User: An arginine on a helix of my target, a DUF1493 domain-containing protein from an unclassified Pseudomonas, sits against a nanobody's CDR1. What holds this complex together?

Target: MNLAPHFPDDRPMHLLMQLLHEELGLPERKTISLGTCVNFDLGCDGADARQLMEALEEQFDVDLNDFDSHRYFHPEGQDLSLKRRAKGRGEKLPMTIGMLYQLIKTQHWDTAELERL

Starting nanobody: EVQLVESGGGLVEAGGSLRLSCVASGLTLSLSAMAWFRQVPGQEREFVSHIKWIGGKTYYADSVKGRFTISRDNAKNAMYLQMNELKPDDTAVYYCAARASLYGSITPPSEYDFWGQGTQVTVSS

Modelled complex:
């Protein structure tokens, strides 16, 4: 795993990277940056997305009251065989490592603030 | 390669107070939580209190709830235990412990990777 220059080297980032590795696995030969998207680049979606957000809340005591999963992830359990997806990945917003880092530091999800990153 | 050093132990009369400190050094940025344990000779180490480094959620053994307060100072890599209303039954060697893993139970000593040498607390009646 290669980290971009000036990647934060503090406890919140160290623990976030541990959590992301445990929940999603991190690529060995790809550069990881604050702009890396857990949904678009790391393939987090559906049930994996629910598990990731539960882990963030449980491990870091973050307040997810303002979090809306549908902005970033497709719902779990959706049956693709009977209905065409109305929207592809291009209609979902990025959820970046930088957003999660800020979440941990501020301890609450603020959609407007995080989406301006 | 984490080192933990406790301080602040001593002799105090029943009803008194002490504040214990633990300073972590070495490769500390991967530590997820710290805890206090205590031990009376001939007995197993007993869980006292636990604090996460992120979020700051605290946990206490029933025997110390309301009397002891755990806290941390991230800038100093330090953890503290404020012990008020001390009783003779609180007499023990107090150990600082730390863990790197985010997951697992918080009360068994086996869940902690690093340990200090201990500081004696003696409460006289």

Expert: That arginine is R11, numbering each chain sequentially rather than by an antibody scheme. It hydrogen-bonds to binder N77 and the backbone of binder T28 and L31. CDR2 reaches target P12, F60 and D61, while CDR3 lies against helical target residues including Q18, L19 and Q59. None of these binders has been made or tested, so structures and binding effects alike are predictions.

User: What does S101->V do in CDR3?

Expert: It is predicted to destabilize the complex greatly. Serine only grazes target Q18, yet the valine mutant has no reliable pose. A branched side chain may disturb the loop, but the contacts don't explain the loss.

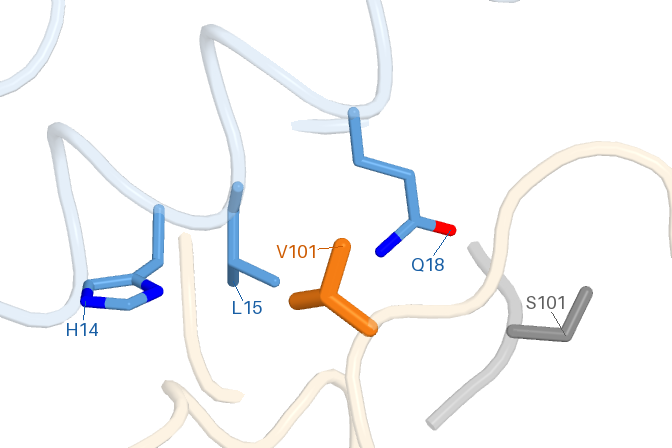
S101->V overlaid on the earlier pose near target H14, L15 and Q18, with the old side chain gray, the new one orange and target residues blue. Only one of the repeated predictions is pictured each time, with dashes for its possible hydrogen bonds; the text goes by what most predictions agree on, which may be fewer bonds.

User: And L29->W/I54->F?

Expert: The pair is computed to be strongly unfavorable. In CDR1, L29 rests against target D10, R11 and H14; in CDR2, I54 meets target P12 and F60. The mutant cannot be placed with confidence. Either ring could be too bulky.

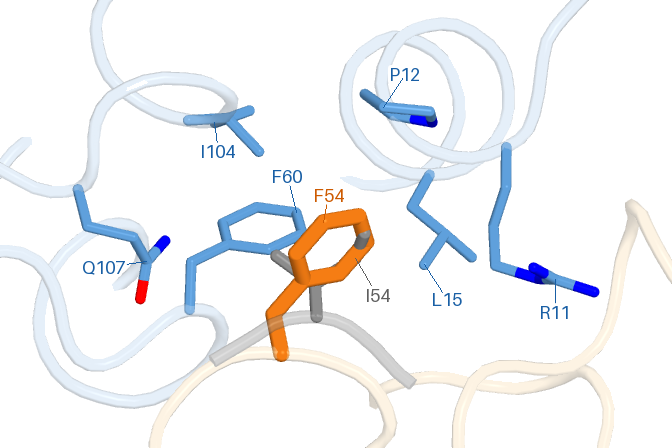
I54->F near target P12, L15, F60 and I104.

User: How about S30->W/L102->R?

Expert: This mutant is predicted to destabilize the complex severely, leaving its placement uncertain. Binder S30 only brushes the target, but L102 nestles among target Q18, L19, Q59 and F60, with a backbone hydrogen bond to Q18. That partly greasy patch probably suits a charge poorly, though tryptophan may contribute.

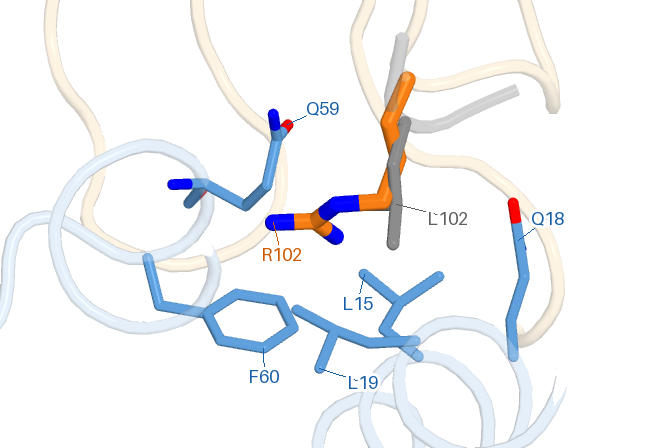
L102->R overlaid on the earlier pose among target L15, Q18, L19, Q59 and F60.

User: What happens with L31->D/L102->H?

Expert: It is computed to be highly unfavorable, with no dependable pose. Binder L31 bonds to target R11 through its backbone, which aspartate might shift, while histidine brings polarity toward target L19 and F60. Their effects cannot be separated.

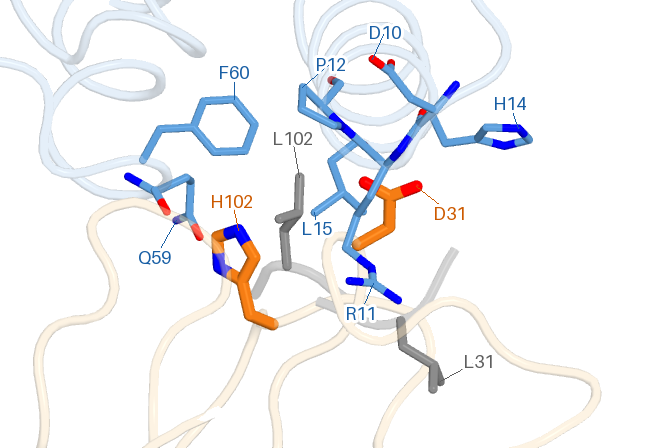
L31->D/L102->H overlaid on the earlier pose near target R11, L15, Q59 and F60.

User: And L102->V alone?

Expert: Valine is predicted to destabilize the complex greatly, and no clear pose emerges. It is hydrophobic but shorter, which suggests that the binder needs leucine's reach and shape to meet target L19 and F60.

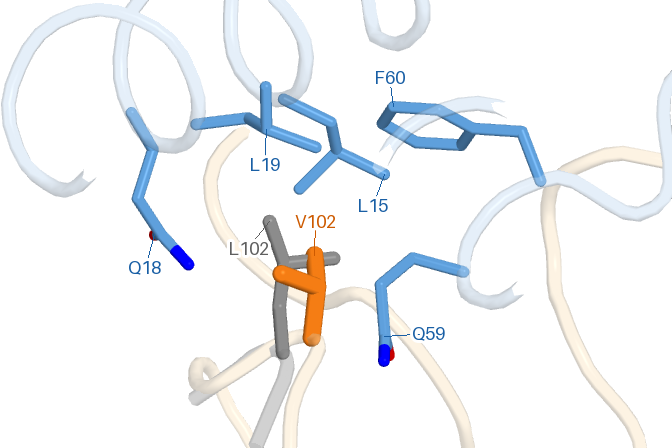
L102->V among target L15, Q18, L19, Q59 and F60.

User: What about G55->K in CDR2?

Expert: That change is computed to be strongly unfavorable. Glycine skims target F60, D61 and Q107. Lysine could in principle pair with the aspartate, but the mutant has no trustworthy pose, perhaps for lack of room.

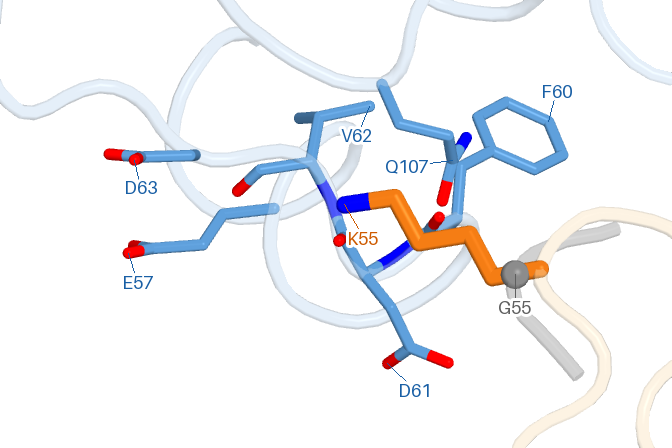
G55->K overlaid on the earlier pose near target F60, D61 and Q107.

User: And the opposite charge, G55->E?

Expert: Glutamate is also predicted to destabilize the complex severely, with no settled pose. It could repel target D61, but since both charges fare badly in glycine's place, length is a plausible shared problem.

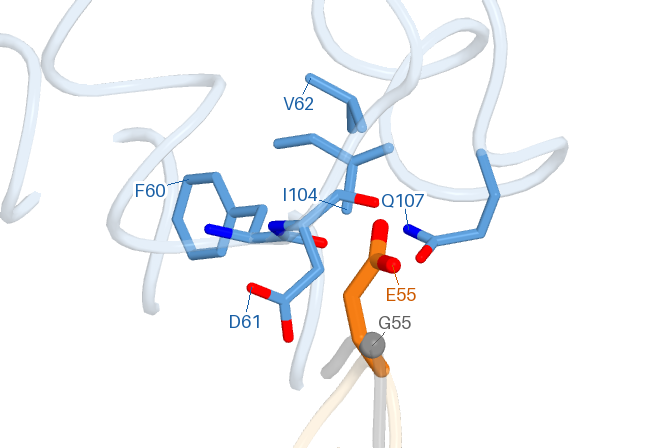
G55->E overlaid on the earlier pose near target F60, D61 and Q107.

User: How does K52->H/I54->L fare?

Expert: Together they are computed to be very unfavorable, and the new contacts are uncertain. Binder K52 forms a salt bridge with target D61 and a hydrogen bond to the target's E58 backbone. Shorter, mostly neutral histidine would struggle to replace it, and leucine may fit differently against target P12 and F60.

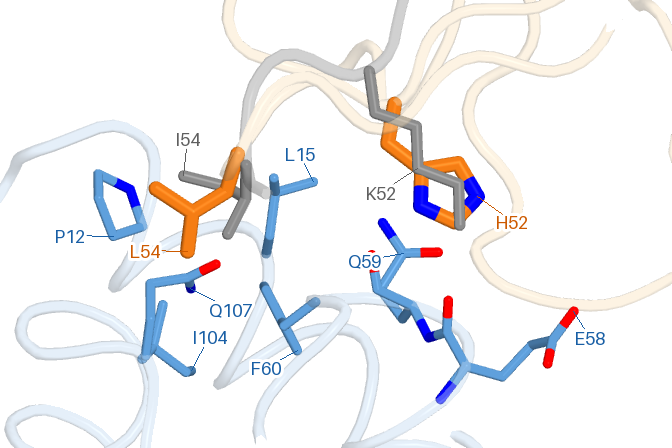
K52->H/I54->L near target P12, E58, Q59 and F60.

User: What does L29->M do?

Expert: It is predicted to destabilize the complex greatly, so the starting design remains the running best. No reliable pose replaces leucine's packing against target D10, R11 and H14. Flexible methionine may support CDR1 less well, though the contacts leave this open.

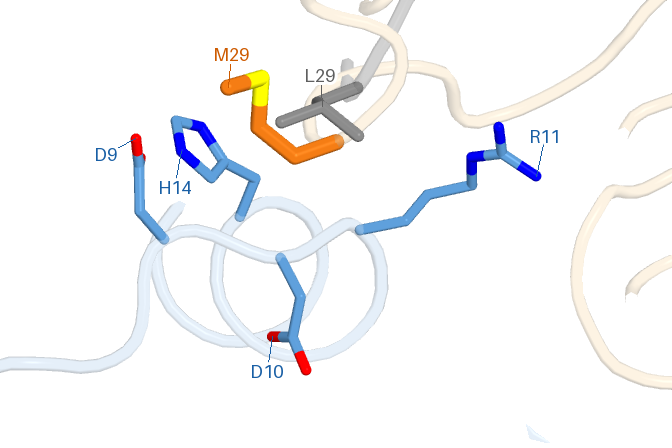
L29->M beside target D9, D10, R11 and H14.

User: And S30->Y/A100->T?

Expert: This pair is predicted to stabilize the complex and becomes the running best. Binder Y30 lies against target H14, which serine hardly reaches, and a broad ring plausibly suits the flat histidine. In CDR3, T100 keeps alanine's backbone hydrogen bond to target Q18.

Elsewhere, binder I54 gains packing with target L15 and I104, while binder L29 loses its packing with target R11 and H14, and framework N77 loses its bond to R11. Neither change can take the credit alone.

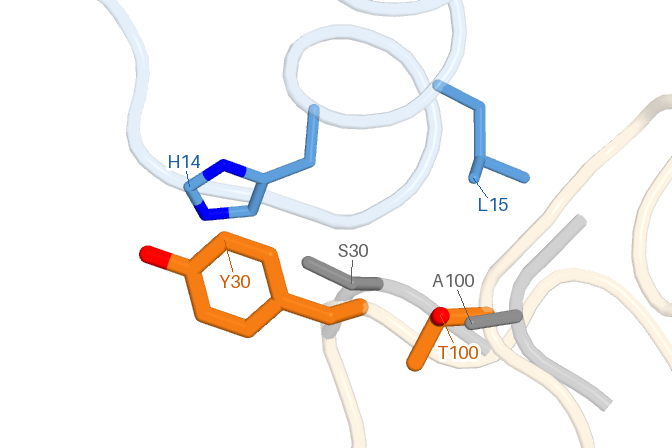
S30->Y/A100->T with target H14 and L15.

User: What about G55->S?

Expert: Serine is computed to be favorable and joins the running best. Where glycine makes only glancing contact, it touches target D61 and hydrogen-bonds to it. Binder K57 also gains a salt bridge to D61, although binder I54 loses its packing with target I104. A small hydroxyl-bearing side chain seems to fit where lysine and glutamate do not.

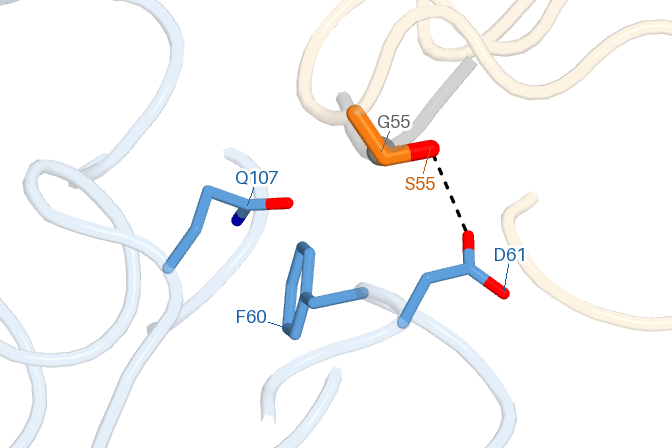
G55->S beside target F60, D61 and Q107.

User: How does Y103->M in CDR3 turn out?

Expert: It is predicted to destabilize the complex, so tyrosine stays. The ring lies against target E22 and Q59, and the residue hydrogen-bonds to target E23. Methionine still packs, against target L19, E23 and Q59, but loses that bond. This acidic edge probably prefers a hydrogen-bond donor.

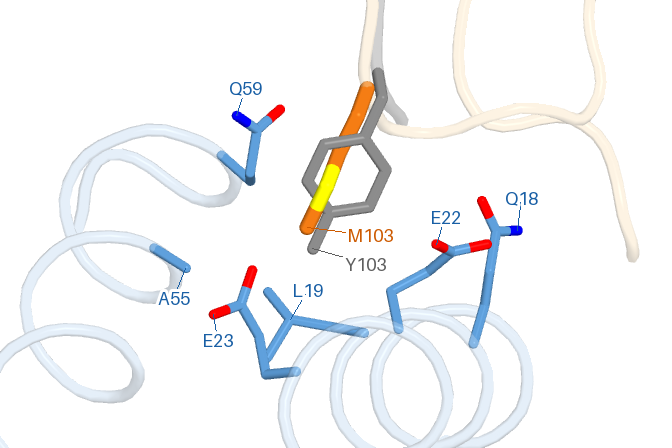
Y103->M among target L19, E22, E23 and Q59.

User: And L102->F?

Expert: The change is computed to be strongly unfavorable. In the running best, leucine fits among target L15, Q18, L19, Q59 and F60, whereas phenylalanine yields no convincing pose. With smaller valine also disfavored, the pocket appears to select for size and shape beyond simple greasiness.

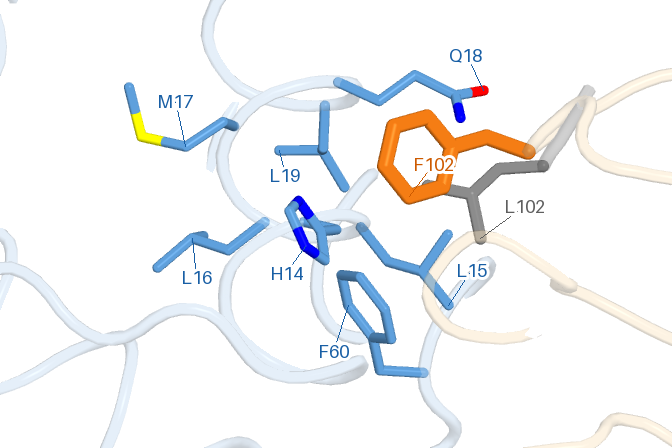
L102->F overlaid on the earlier pose near target L15, Q18, L19 and F60.

User: What does W53->L do in CDR2?

Expert: Leucine is predicted to stabilize the complex and is carried forward. Like tryptophan, it leans on target R11. Binder L29 regains packing with target D10 and R11, and binder K52 adds a hydrogen bond to the target's Q59 backbone. The smaller side chain may let both loops settle closer.

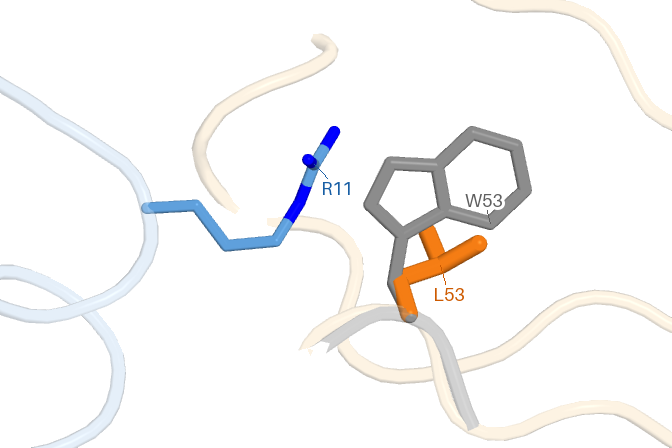
W53->L beside target R11.

User: How about Y30->L/S55->H?

Expert: This mutant is computed to be unfavorable and is set aside. Binder L30 still meets target H14, but H55 rests against target Q107, giving up serine's hydrogen bond to target D61. Binder L29 also loses its packing with target D10 and R11. The missing bond is a plausible cause, though neither change is isolated.

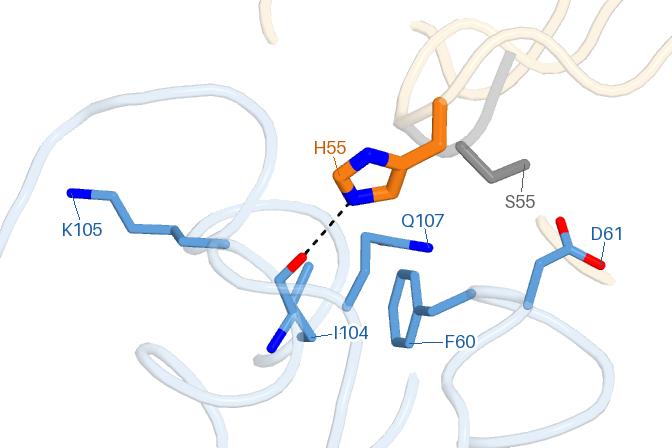
S55->H near target F60, D61 and Q107.

User: And L31->G/L53->K?

Expert: They are predicted to destabilize the complex greatly, with no credible pose. Both leucines engage target R11, L31 through its backbone and L53 by packing. Glycine may loosen CDR1, lysine may repel the arginine, or both.

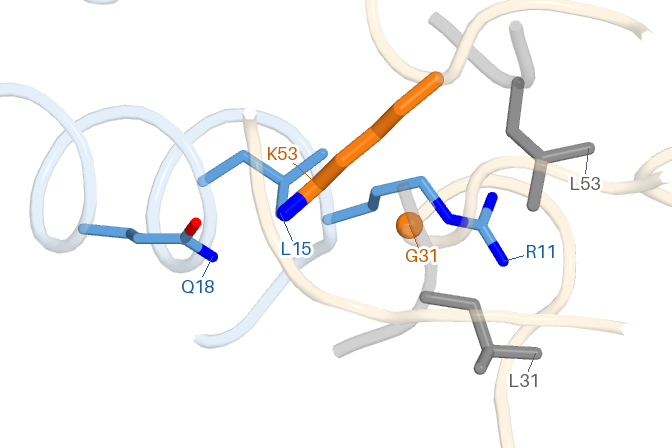
L31->G/L53->K overlaid on the earlier pose near target R11, L15 and Q18.

User: Which design comes out best overall?

Expert: The one carrying S30->Y/W53->L/G55->S/A100->T. It is computed to be far more favorable than the start, with a confidently predicted interface.

Final nanobody: EVQLVESGGGLVEAGGSLRLSCVASGLTLYLSAMAWFRQVPGQEREFVSHIKLISGKTYYADSVKGRFTISRDNAKNAMYLQMNELKPDDTAVYYCAARTSLYGSITPPSEYDFWGQGTQVTVSS

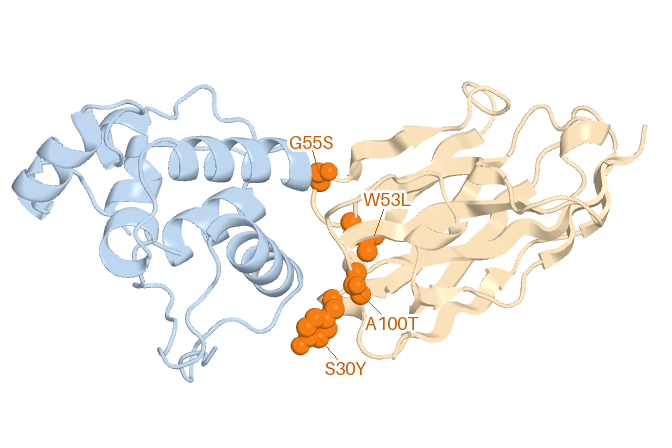
The whole final complex, with the target pale blue, the binder pale orange and side chains that differ from the start as orange spheres.

User: So what does this target want from a binder?

Expert: In CDR3, the predictions favor leucine at 102, fitted against target L15, L19 and F60, and tyrosine at 103, bonding to target E23. Backbone hydrogen bonds from binder positions 100 and 102 hold target Q18.

In CDR2, they favor surrounding target D61 with lysines at 52 and 57 and a small donor, serine, at 55. Binder I54 covers the hydrophobic patch around target P12 and F60, and leucine is preferred to tryptophan at 53. In CDR1, the favored design keeps L29 and the backbone bonds to target R11, and sets Y30 against target H14, a gain seen only together with binder T100.

The predictions argue against shrinking or enlarging binder L102, long charged side chains at 55, valine at 101 and methionine at 29 or 103. Polar residues at 102 and lysine at 53 also look risky, though that evidence comes only from paired changes.